Researcher: The target is a prealbumin-like fold domain-containing protein from Bacillales.

Target sequence: MKSKKGELASLTGQIQKAKGAPKILQAGKYTVGKDLPAGRYLATPVGSGSNFVVWDYSGGLEVNTILGSNGNPSYTFEADDEYTIQTEATVKLSPIQ

Starting antibody Fv, numbered sequentially along each chain: VH: QVQLQESGPGLVKPSETLSLTCTVSGFFSSDYVWHWVRQAPGKGLEWLGVIDLDGRTKYNTPFTSRLTISVDTSKNQFSLKLSSVTAADTAVYYCARAELDTIDHWGQGTLVTVSS VL: EIVLTQSPDFQSVTPKEKVTITCRASQSIVSLLHWYQQKPDQSPKLLIKHASTLHSGIPSRFSGSGSGTDFTLTINSLEAEDAATYYCQQAYSRPYTFGQGTKLEIK

Co-folded model of the target and the binder:
């Protein structure tokens, strides 16, 4: 349920200690507010990189980039609750201001 | 299995408000977003807008001043209101479910005729 | 907004033949294109998502290809039940838009 996920993400966002710790995401799909808190992130490839996609809460495309040697060395984005992060390779997400 | 069913008046007078409700049976969860799409008789498909279960919406640009989409999670329903209608708004109206960017289920559609 | 132009508008076809429908986008949409089938008096039905991914339950005679601006829906051995209107739809940028449709009829 969207309201439950939104409440959990909001409460998790108030737990400020997690904001500074980077997240390592293997290839897959992740839900903001469930798998990581809402916020601003710097995405960097852990290996050679690949496609990195972020969908907004309505299913709209927010980010569509390639991380790594044939693309961007890093990418900054903001994500709100119920955004979906889809990565084809391992990526490091570092919270930023 | 999800099923979507549109309901509402089939005839609306010009200048009045078209109002439809989509009742969802099956999976009505935050993993999905909910769309309205219409099809004028003998014409193609036109996307109207989308809503999530928190009530956040996106509308097709020409409709932003006339269109309101809303959701009632207690009834597993989402609704469409289109104000100031004209004959150009005569169409079959579909509600639909999407996972991310992909609409994967459609209601049966309901014809709304705008006529005096 | 992104305009999708399908070709042909209409095609009369013999069963068992290969059918090709094209969709051209007015700008690159990468691979964020979906194909829908609409039989007379029915709602649309998803066939293919993201240019080439066959939707669950759709017969394997349907396939999709393309990226960027040029996309193709193929029916490799037409069945009588495939008589319908086919629409492409882009999900790259709001507002989402549909092609004008391609009507297939059986000879």
């Amino acid at each position: 349920m969207k309201s439950k996920k939104g409440e959990l993400a909001s409460l998790t966002g108030q737990i400020q200690k997690a904001k500074g710790a980077p997240k390592i995401l293997q290839a897959g799909k992740y839900t903001v507010g469930k798998d990581l808190p809402a916020g601003r992130y710097l995405a960097t490839p852990v290996g050679s990189g690949s496609n990195f996609v972020v969908w907004d809460y309505s299913g709209g495309l927010e980010v569509n980039t390639i991380l790594g040697s044939n693309g961007n060395p890093s990418y900054t984005f903001e994500a709100d609750d119920e955004y979906t992060i889809q990565t084809e390779a391992t990526v490091k997400l570092s919270p930023i201001q | 299995q999800v099923q979507l069913q549109e309901s509402g008046p089939g005839l609306v007078k010009p200048s009045e408000t078209l109002s439809l409700t989509c009742t969802v049976s099956g999976f009505f969860s935050s993993d999905y977003v909910w769309h309205w799409v219409r099809q004028a008789p003998g014409k193609g498909l036109e996307w109207l807008g989308v809503i999530d279960l928190d009530g956040r919406t996106k509308y097709n640009t020409p409709f932003t001043s006339r269109l309101t989409i809303s959701v009632d999670t207690s009834k597993n329903q989402f609704s469409l209101k289109l104000s100031s209608v004209t004959a150009a708004d005569t169409a079959v109206y579909y509600c639909a479910r999407a996972e991310l960017d992909t609409i994967d289920h459609w209601g049966q559609g309901t014809l709304v005729t705008v006529s005096s | 907004e992104i305009v999708l132009t399908q070709s042909p508008d209409f095609q009369s076809v013999t069963p068992k033949e290969k059918v090709t429908i094209t969709c051209r986008a007015s700008q690159s949409i990468v691979s964020l294109l979906h194909w829908y089938q609409q039989k007379p008096d029915q709602s649309p039905k998803l066939l293919i998502k993201h240019a080439s991914t066959l939707h669950s339950g759709i017969p394997s005679r349907f396939s999709g290809s393309g990226s960027g601006t040029d996309f193709t829906l193929t029916i490799n051995s037409l069945e009588a039940e495939d008589a319908a209107t086919y629409y492409c739809q882009q999900a790259y940028s709001r507002p989402y838009t549909f092609g004008q449709g391609t009507k297939l009829e059986i000879k």

Modeller: All the structures and binding outcomes we discuss come from a structure prediction model, and none is measured.

Researcher: The first variant is H:D31S, in CDR-H1 of the heavy chain, where the aspartate has no consistent contact with the target. What does serine do?

Modeller: Predicted binding is essentially unchanged. Serine finds no lasting partner either, which suggests that this position contributes little to the interface. The starting design remains the parent, the best design so far and the base for the next variant.

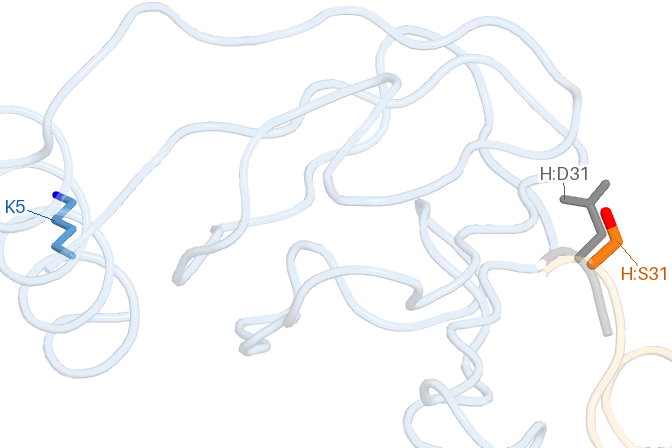
H:D31S is shown with target K5, with the old side chain in gray, the new one in orange and the target in blue. Dashes in these pictures mark polar contacts in a single prediction; the text counts only contacts that most of the models share.

Researcher: Next, H:D52W and H:R56W come together in CDR-H2. H:D52 only grazes target Y57, while H:R56 rests against Y57 and hydrogen bonds to the backbone of target D81.

Modeller: That is a large predicted loss, and the parent stays. The model cannot place this variant reliably, so there are no new contacts to interpret. Two tryptophans may crowd the target's loop, or the arginine may be missed, but this variant cannot separate those effects.

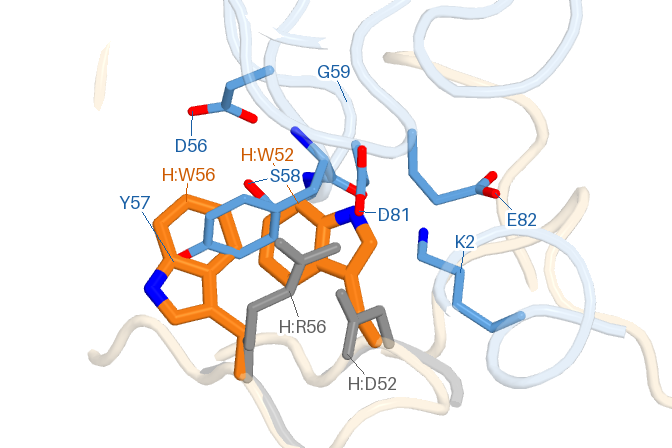
H:R56W and H:D52W are overlaid on the parent's pose, with target K2, D56, Y57, S58, G59, D81 and E82.

Researcher: In CDR-L1 of the light chain, L:L32 sits against target W55 and L61. How does L:L32Y fare?

Modeller: It comes out ahead in the prediction and becomes the parent. The tyrosine lies against target L61 and N64 and hydrogen bonds to N64, giving up the contact with W55. Elsewhere, H:K58 now meets target Y57, and H:D101 loses its packing against W55. Tyrosine probably suits this mixed patch because it offers both a ring for the nonpolar leucine and a polar group for the asparagine.

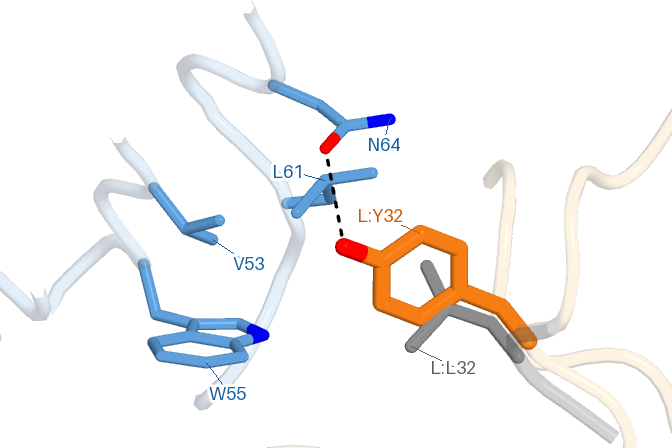
L:L32Y is shown with target V53, W55, L61 and N64.

Researcher: What about H:D31S together with H:R56Y? In this parent H:D31 brushes target K34, and H:R56 still contacts target Y57 and the D81 backbone.

Modeller: The variant is much less likely to bind, by the model, and is set aside. No dependable bound arrangement emerges. Since H:D31S alone is neutral in the starting design, suspicion falls on replacing the arginine, although that substitution is not isolated here.

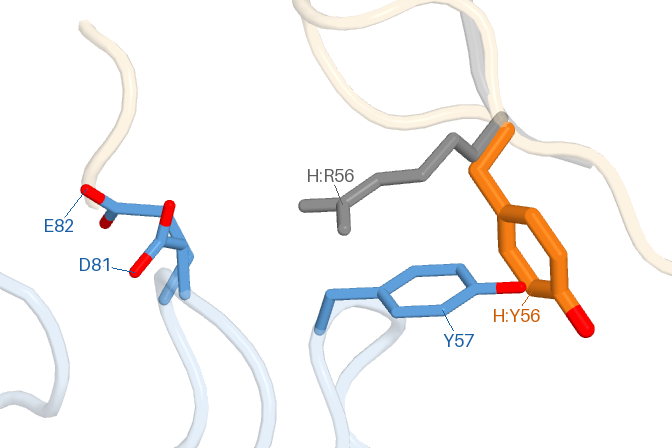
H:R56Y is superimposed on the parent's pose, with target Y57, D81 and E82.

Researcher: Another variant pairs H:D54S with L:R94Q. H:D54 has no regular partner on the target. L:R94, in CDR-L3, forms a salt bridge with target D56 and a hydrogen bond to target S58.

Modeller: Predicted binding is improved, so both substitutions pass into the parent. L:Q94 keeps the hydrogen bond to S58, while H:S54 makes no consistent contact. H:K58 now supplies a salt bridge to target D56, and L:Y96 gains a hydrogen bond to the backbone of target G59. The lysine may make the arginine's charge dispensable, and removing an aspartate may ease repulsion from an acidic surface. Neither substitution can take the credit alone.

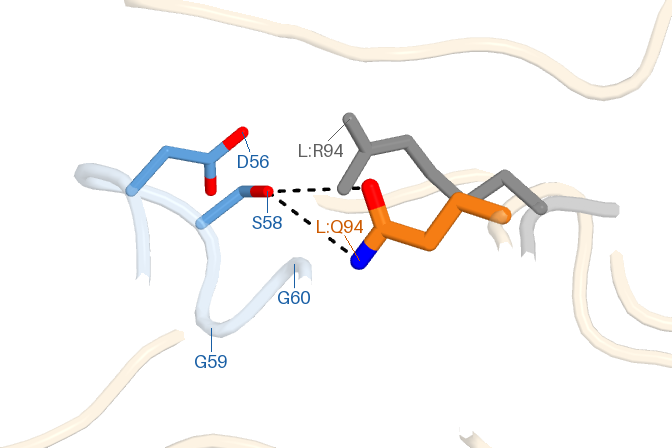
L:R94Q is shown with target D56, S58, G59 and G60.

Researcher: Now take H:D52F with H:D101Q. Both aspartates make only glancing contacts, H:D52 with target Y57, and H:D101, in CDR-H3, with target W55 and G59.

Modeller: The pair is predicted to be strongly deleterious and is not kept. Its placement on the target is too uncertain for contacts to explain the result. As with H:D52W, a large ring at H:52 may fit poorly, but again a second substitution could share the responsibility.

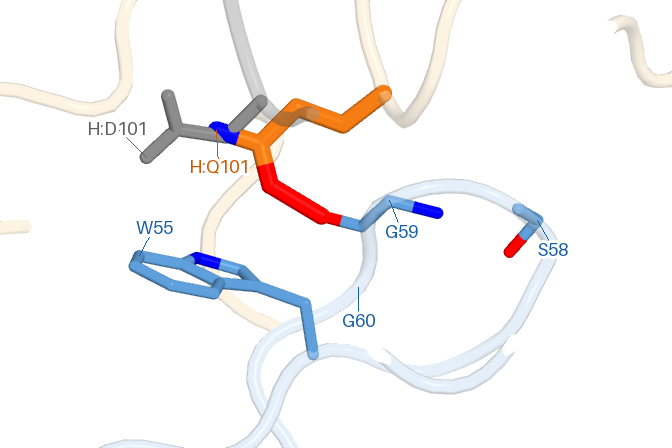
H:D101Q is shown with target W55, S58, G59 and G60.

Researcher: L:Y96, in CDR-L3, has that hydrogen bond to the backbone of target G59. What happens with L:Y96W?

Modeller: It is predicted to be about neutral, and the parent keeps its tyrosine. Tryptophan only skims G59, without the hydrogen bond. Either that bond is worth little, or the larger ring makes up for it by filling space.

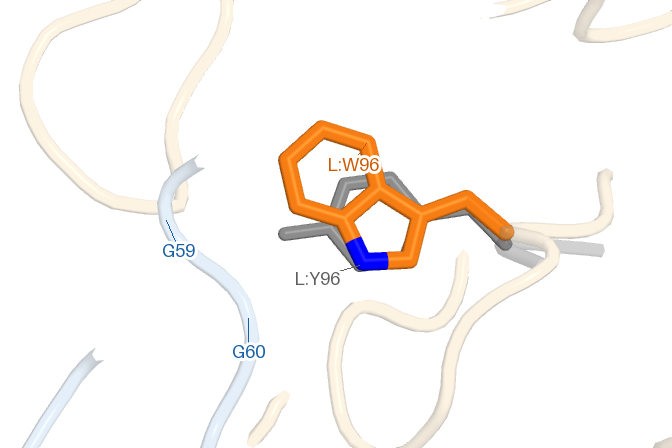
L:Y96W is shown with target G59 and G60.

Researcher: And H:R56N by itself? The arginine lies against target Y57 and bonds to the backbone of target D81.

Modeller: That comes out behind in the prediction, so arginine stays. Asparagine still touches Y57, but the bond to D81 is gone. It is probably too short to serve both residues, and it also lacks a positive charge to complement the target's acidic run of D80, D81 and E82.

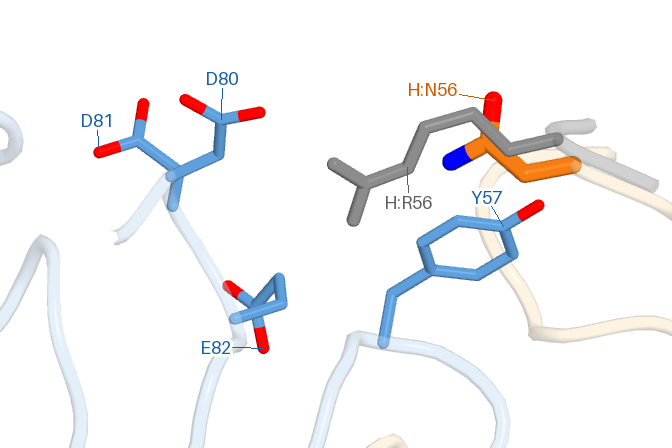
H:R56N is shown with target Y57, D80, D81 and E82.

Researcher: In CDR-H1, H:V33 rests on target S58. What does the model make of H:V33Y?

Modeller: Predicted binding is reduced, and valine is retained. The tyrosine spreads across target Y57, S58 and G59. H:D101 also gains packing and a hydrogen bond with target W55, plus a backbone-to-backbone bond with G59. However, H:V50 loses its contact with S58, and L:Y96 loses its bond to G59. The bigger side chain may shift how the target's loop sits between the antibody chains, so that the added contacts come with a poorer fit.

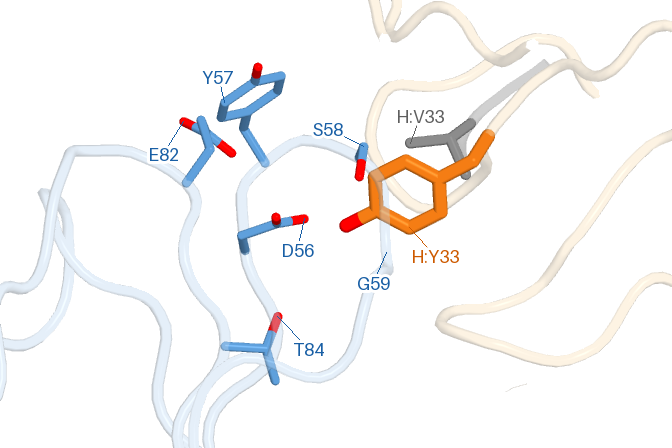
H:V33Y is shown with target D56, Y57, S58, G59, E82 and T84.

Researcher: L:Q94S changes the glutamine that hydrogen bonds to target S58. How does it compare with the parent?

Modeller: It falls far behind in the prediction and is dropped. L:S94 has no stable contact with the target, and the bond from L:Y96 to target G59 disappears too. H:D52 gains packing against target Y57 and H:K58 a hydrogen bond to S58, apparently without compensating. Both arginine and glutamine reach S58 from L:94, so the likely requirement is a polar group on a sufficiently long side chain.

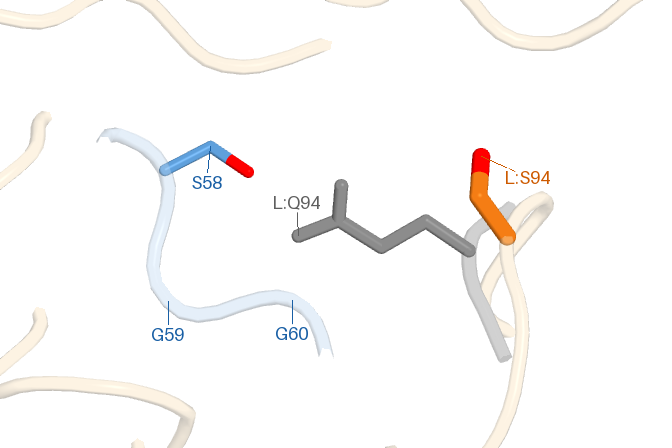
L:Q94S is shown with target S58, G59 and G60.

Researcher: Back at L:Y96, with its bond to the backbone of target G59, what does L:Y96S do?

Modeller: It gives a predicted loss, leaving the parent as it is. Serine makes no sustained contact with the target. Tryptophan also lacks the hydrogen bond and yet is tolerated, so the ring's bulk probably matters more than the bond, perhaps by supporting the neighbouring antibody loops.

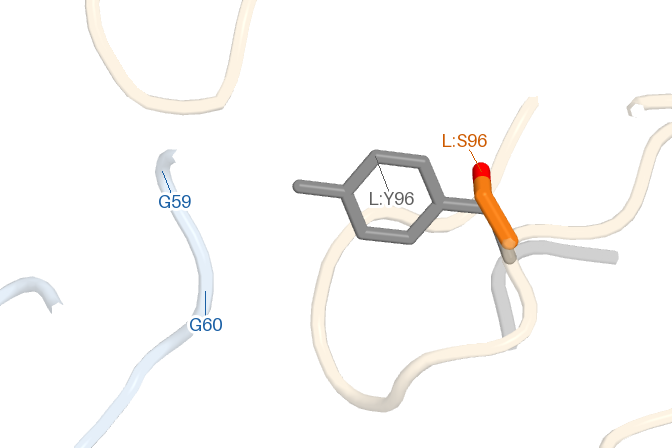
L:Y96S is shown with target G59 and G60.

Researcher: H:D52N swaps an acid for its amide, at a position that only lightly touches target Y57. What is the outcome?

Modeller: A predicted gain, and this variant becomes the parent. H:N52 hydrogen bonds to the backbone of target Y57 and to target E82. Around it, H:S54 gains a hydrogen bond to E82 and H:R56 a salt bridge with it. Aspartate probably repels that glutamate, whereas asparagine is nearly the same size, is uncharged and can donate hydrogen bonds. That would let much of CDR-H2 settle around E82.

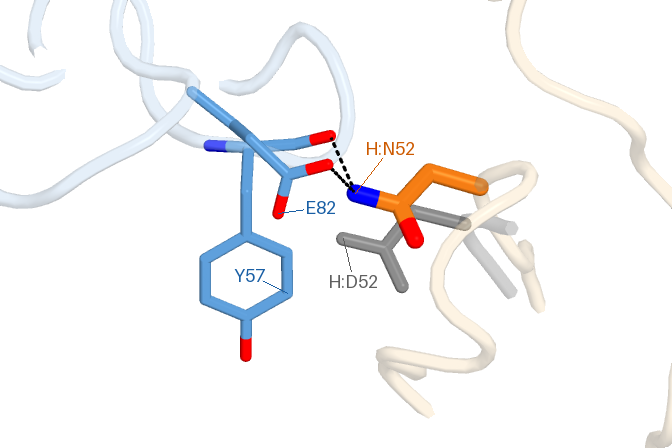
H:D52N is shown with target Y57 and E82.

Researcher: In this parent, H:R56 lies against target Y57, forms salt bridges with D80 and E82, and bonds to the D81 backbone. How does H:R56Y do alone?

Modeller: The variant is less likely to bind, by the model, and is not carried forward. Tyrosine presses against Y57 and E82, but the salt bridges and the bond to D81 are lost. The backbone of H:T57 also loses a hydrogen bond to target Y57. Packing seems a poor exchange for charge pairing on this acidic patch.

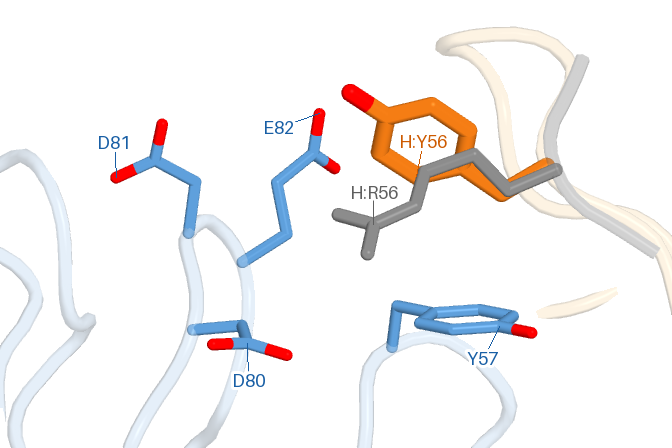
H:R56Y is shown with target Y57, D80, D81 and E82.

Researcher: And H:R56F, replacing the same arginine with its contacts to target Y57, D80, D81 and E82?

Modeller: The substitution is predicted to be deleterious, so the parent stands. Phenylalanine keeps only the contact with Y57. Asparagine, tyrosine and phenylalanine all touch that ring and all trail arginine, which points to its charge and long polar reach as the useful features.

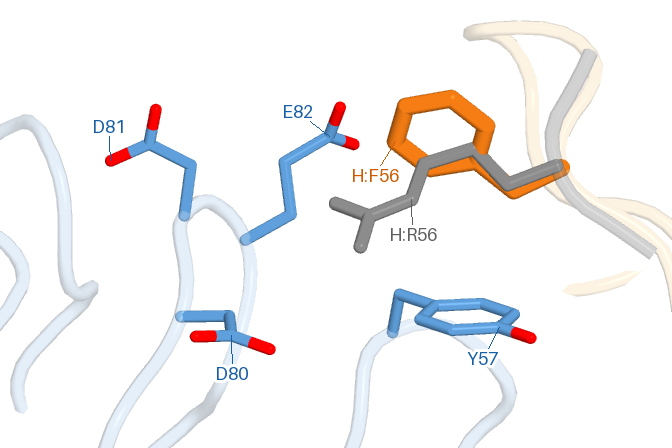
H:R56F is shown with target Y57, D80, D81 and E82.

Researcher: H:N52 hydrogen bonds to the backbone of target Y57 and to target E82. What follows from H:N52Y?

Modeller: Predicted binding is sharply reduced, and asparagine stays. Tyrosine leans on both target residues but makes neither hydrogen bond. The site appears to need a compact donor. That would also fit the large predicted losses for the pairs containing H:D52W and H:D52F.

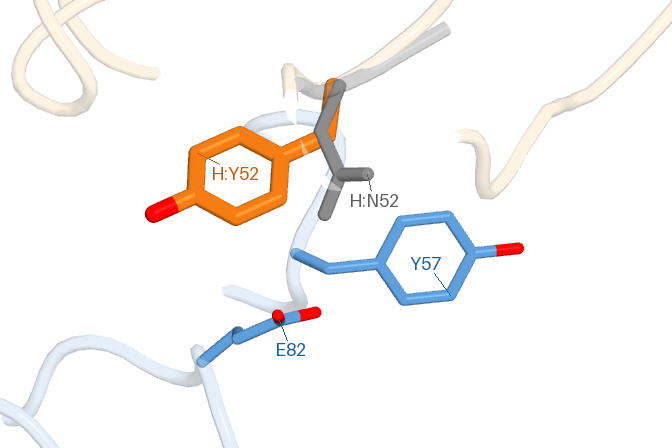
H:N52Y is shown with target Y57 and E82.

Researcher: Which design is best overall?

Modeller: The one carrying H:D52N, H:D54S, L:L32Y and L:R94Q. It comes out far ahead of the starting design in the prediction, and its interface is modelled with confidence.

Its sequence is: VH: QVQLQESGPGLVKPSETLSLTCTVSGFFSSDYVWHWVRQAPGKGLEWLGVINLSGRTKYNTPFTSRLTISVDTSKNQFSLKLSSVTAADTAVYYCARAELDTIDHWGQGTLVTVSS VL: EIVLTQSPDFQSVTPKEKVTITCRASQSIVSYLHWYQQKPDQSPKLLIKHASTLHSGIPSRFSGSGSGTDFTLTINSLEAEDAATYYCQQAYSQPYTFGQGTKLEIK

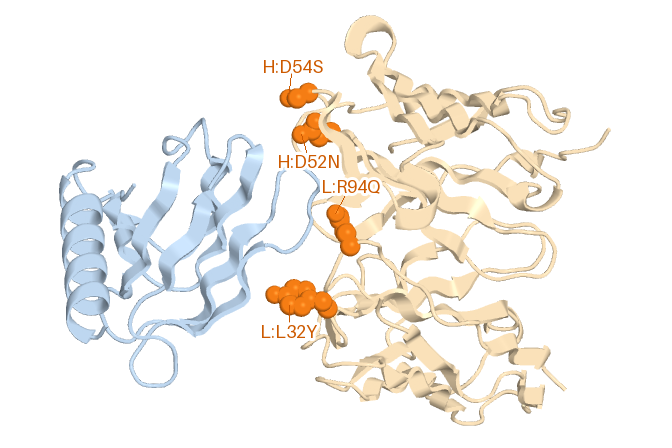
The whole final complex is shown with the target in pale blue, the binder in pale orange and the side chains that differ from the start as orange spheres.

Researcher: What does this target want from a binder?

Modeller: The predictions favor a binder that holds the target's loop from D56 to L61 and complements its acidic stretch from D80 to E82. CDR-H2 carries much of this. It does best with a compact, neutral hydrogen bond donor, H:N52, and a long, positive side chain, H:R56. In the modelled complex, the small polar H:S54 also engages target E82, while H:K58 pairs with target D56 and lies against Y57. The compact H:V33 and H:V50 rest on target S58, and H:L100 provides nonpolar packing against target W55 and T84.

On the light chain, the predictions favor L:Y32, which joins L:Y92 against target L61 and also hydrogen bonds to target N64. L:94 needs a polar side chain long enough to reach target S58, as glutamine is. L:96 prefers an aromatic ring, with tyrosine and tryptophan about equal.

The changes to avoid, by the model, are an acid or a large ring at H:52, an uncharged replacement for H:R56, a ring as bulky as tyrosine at H:33, and shortening L:94 or L:96 to serine.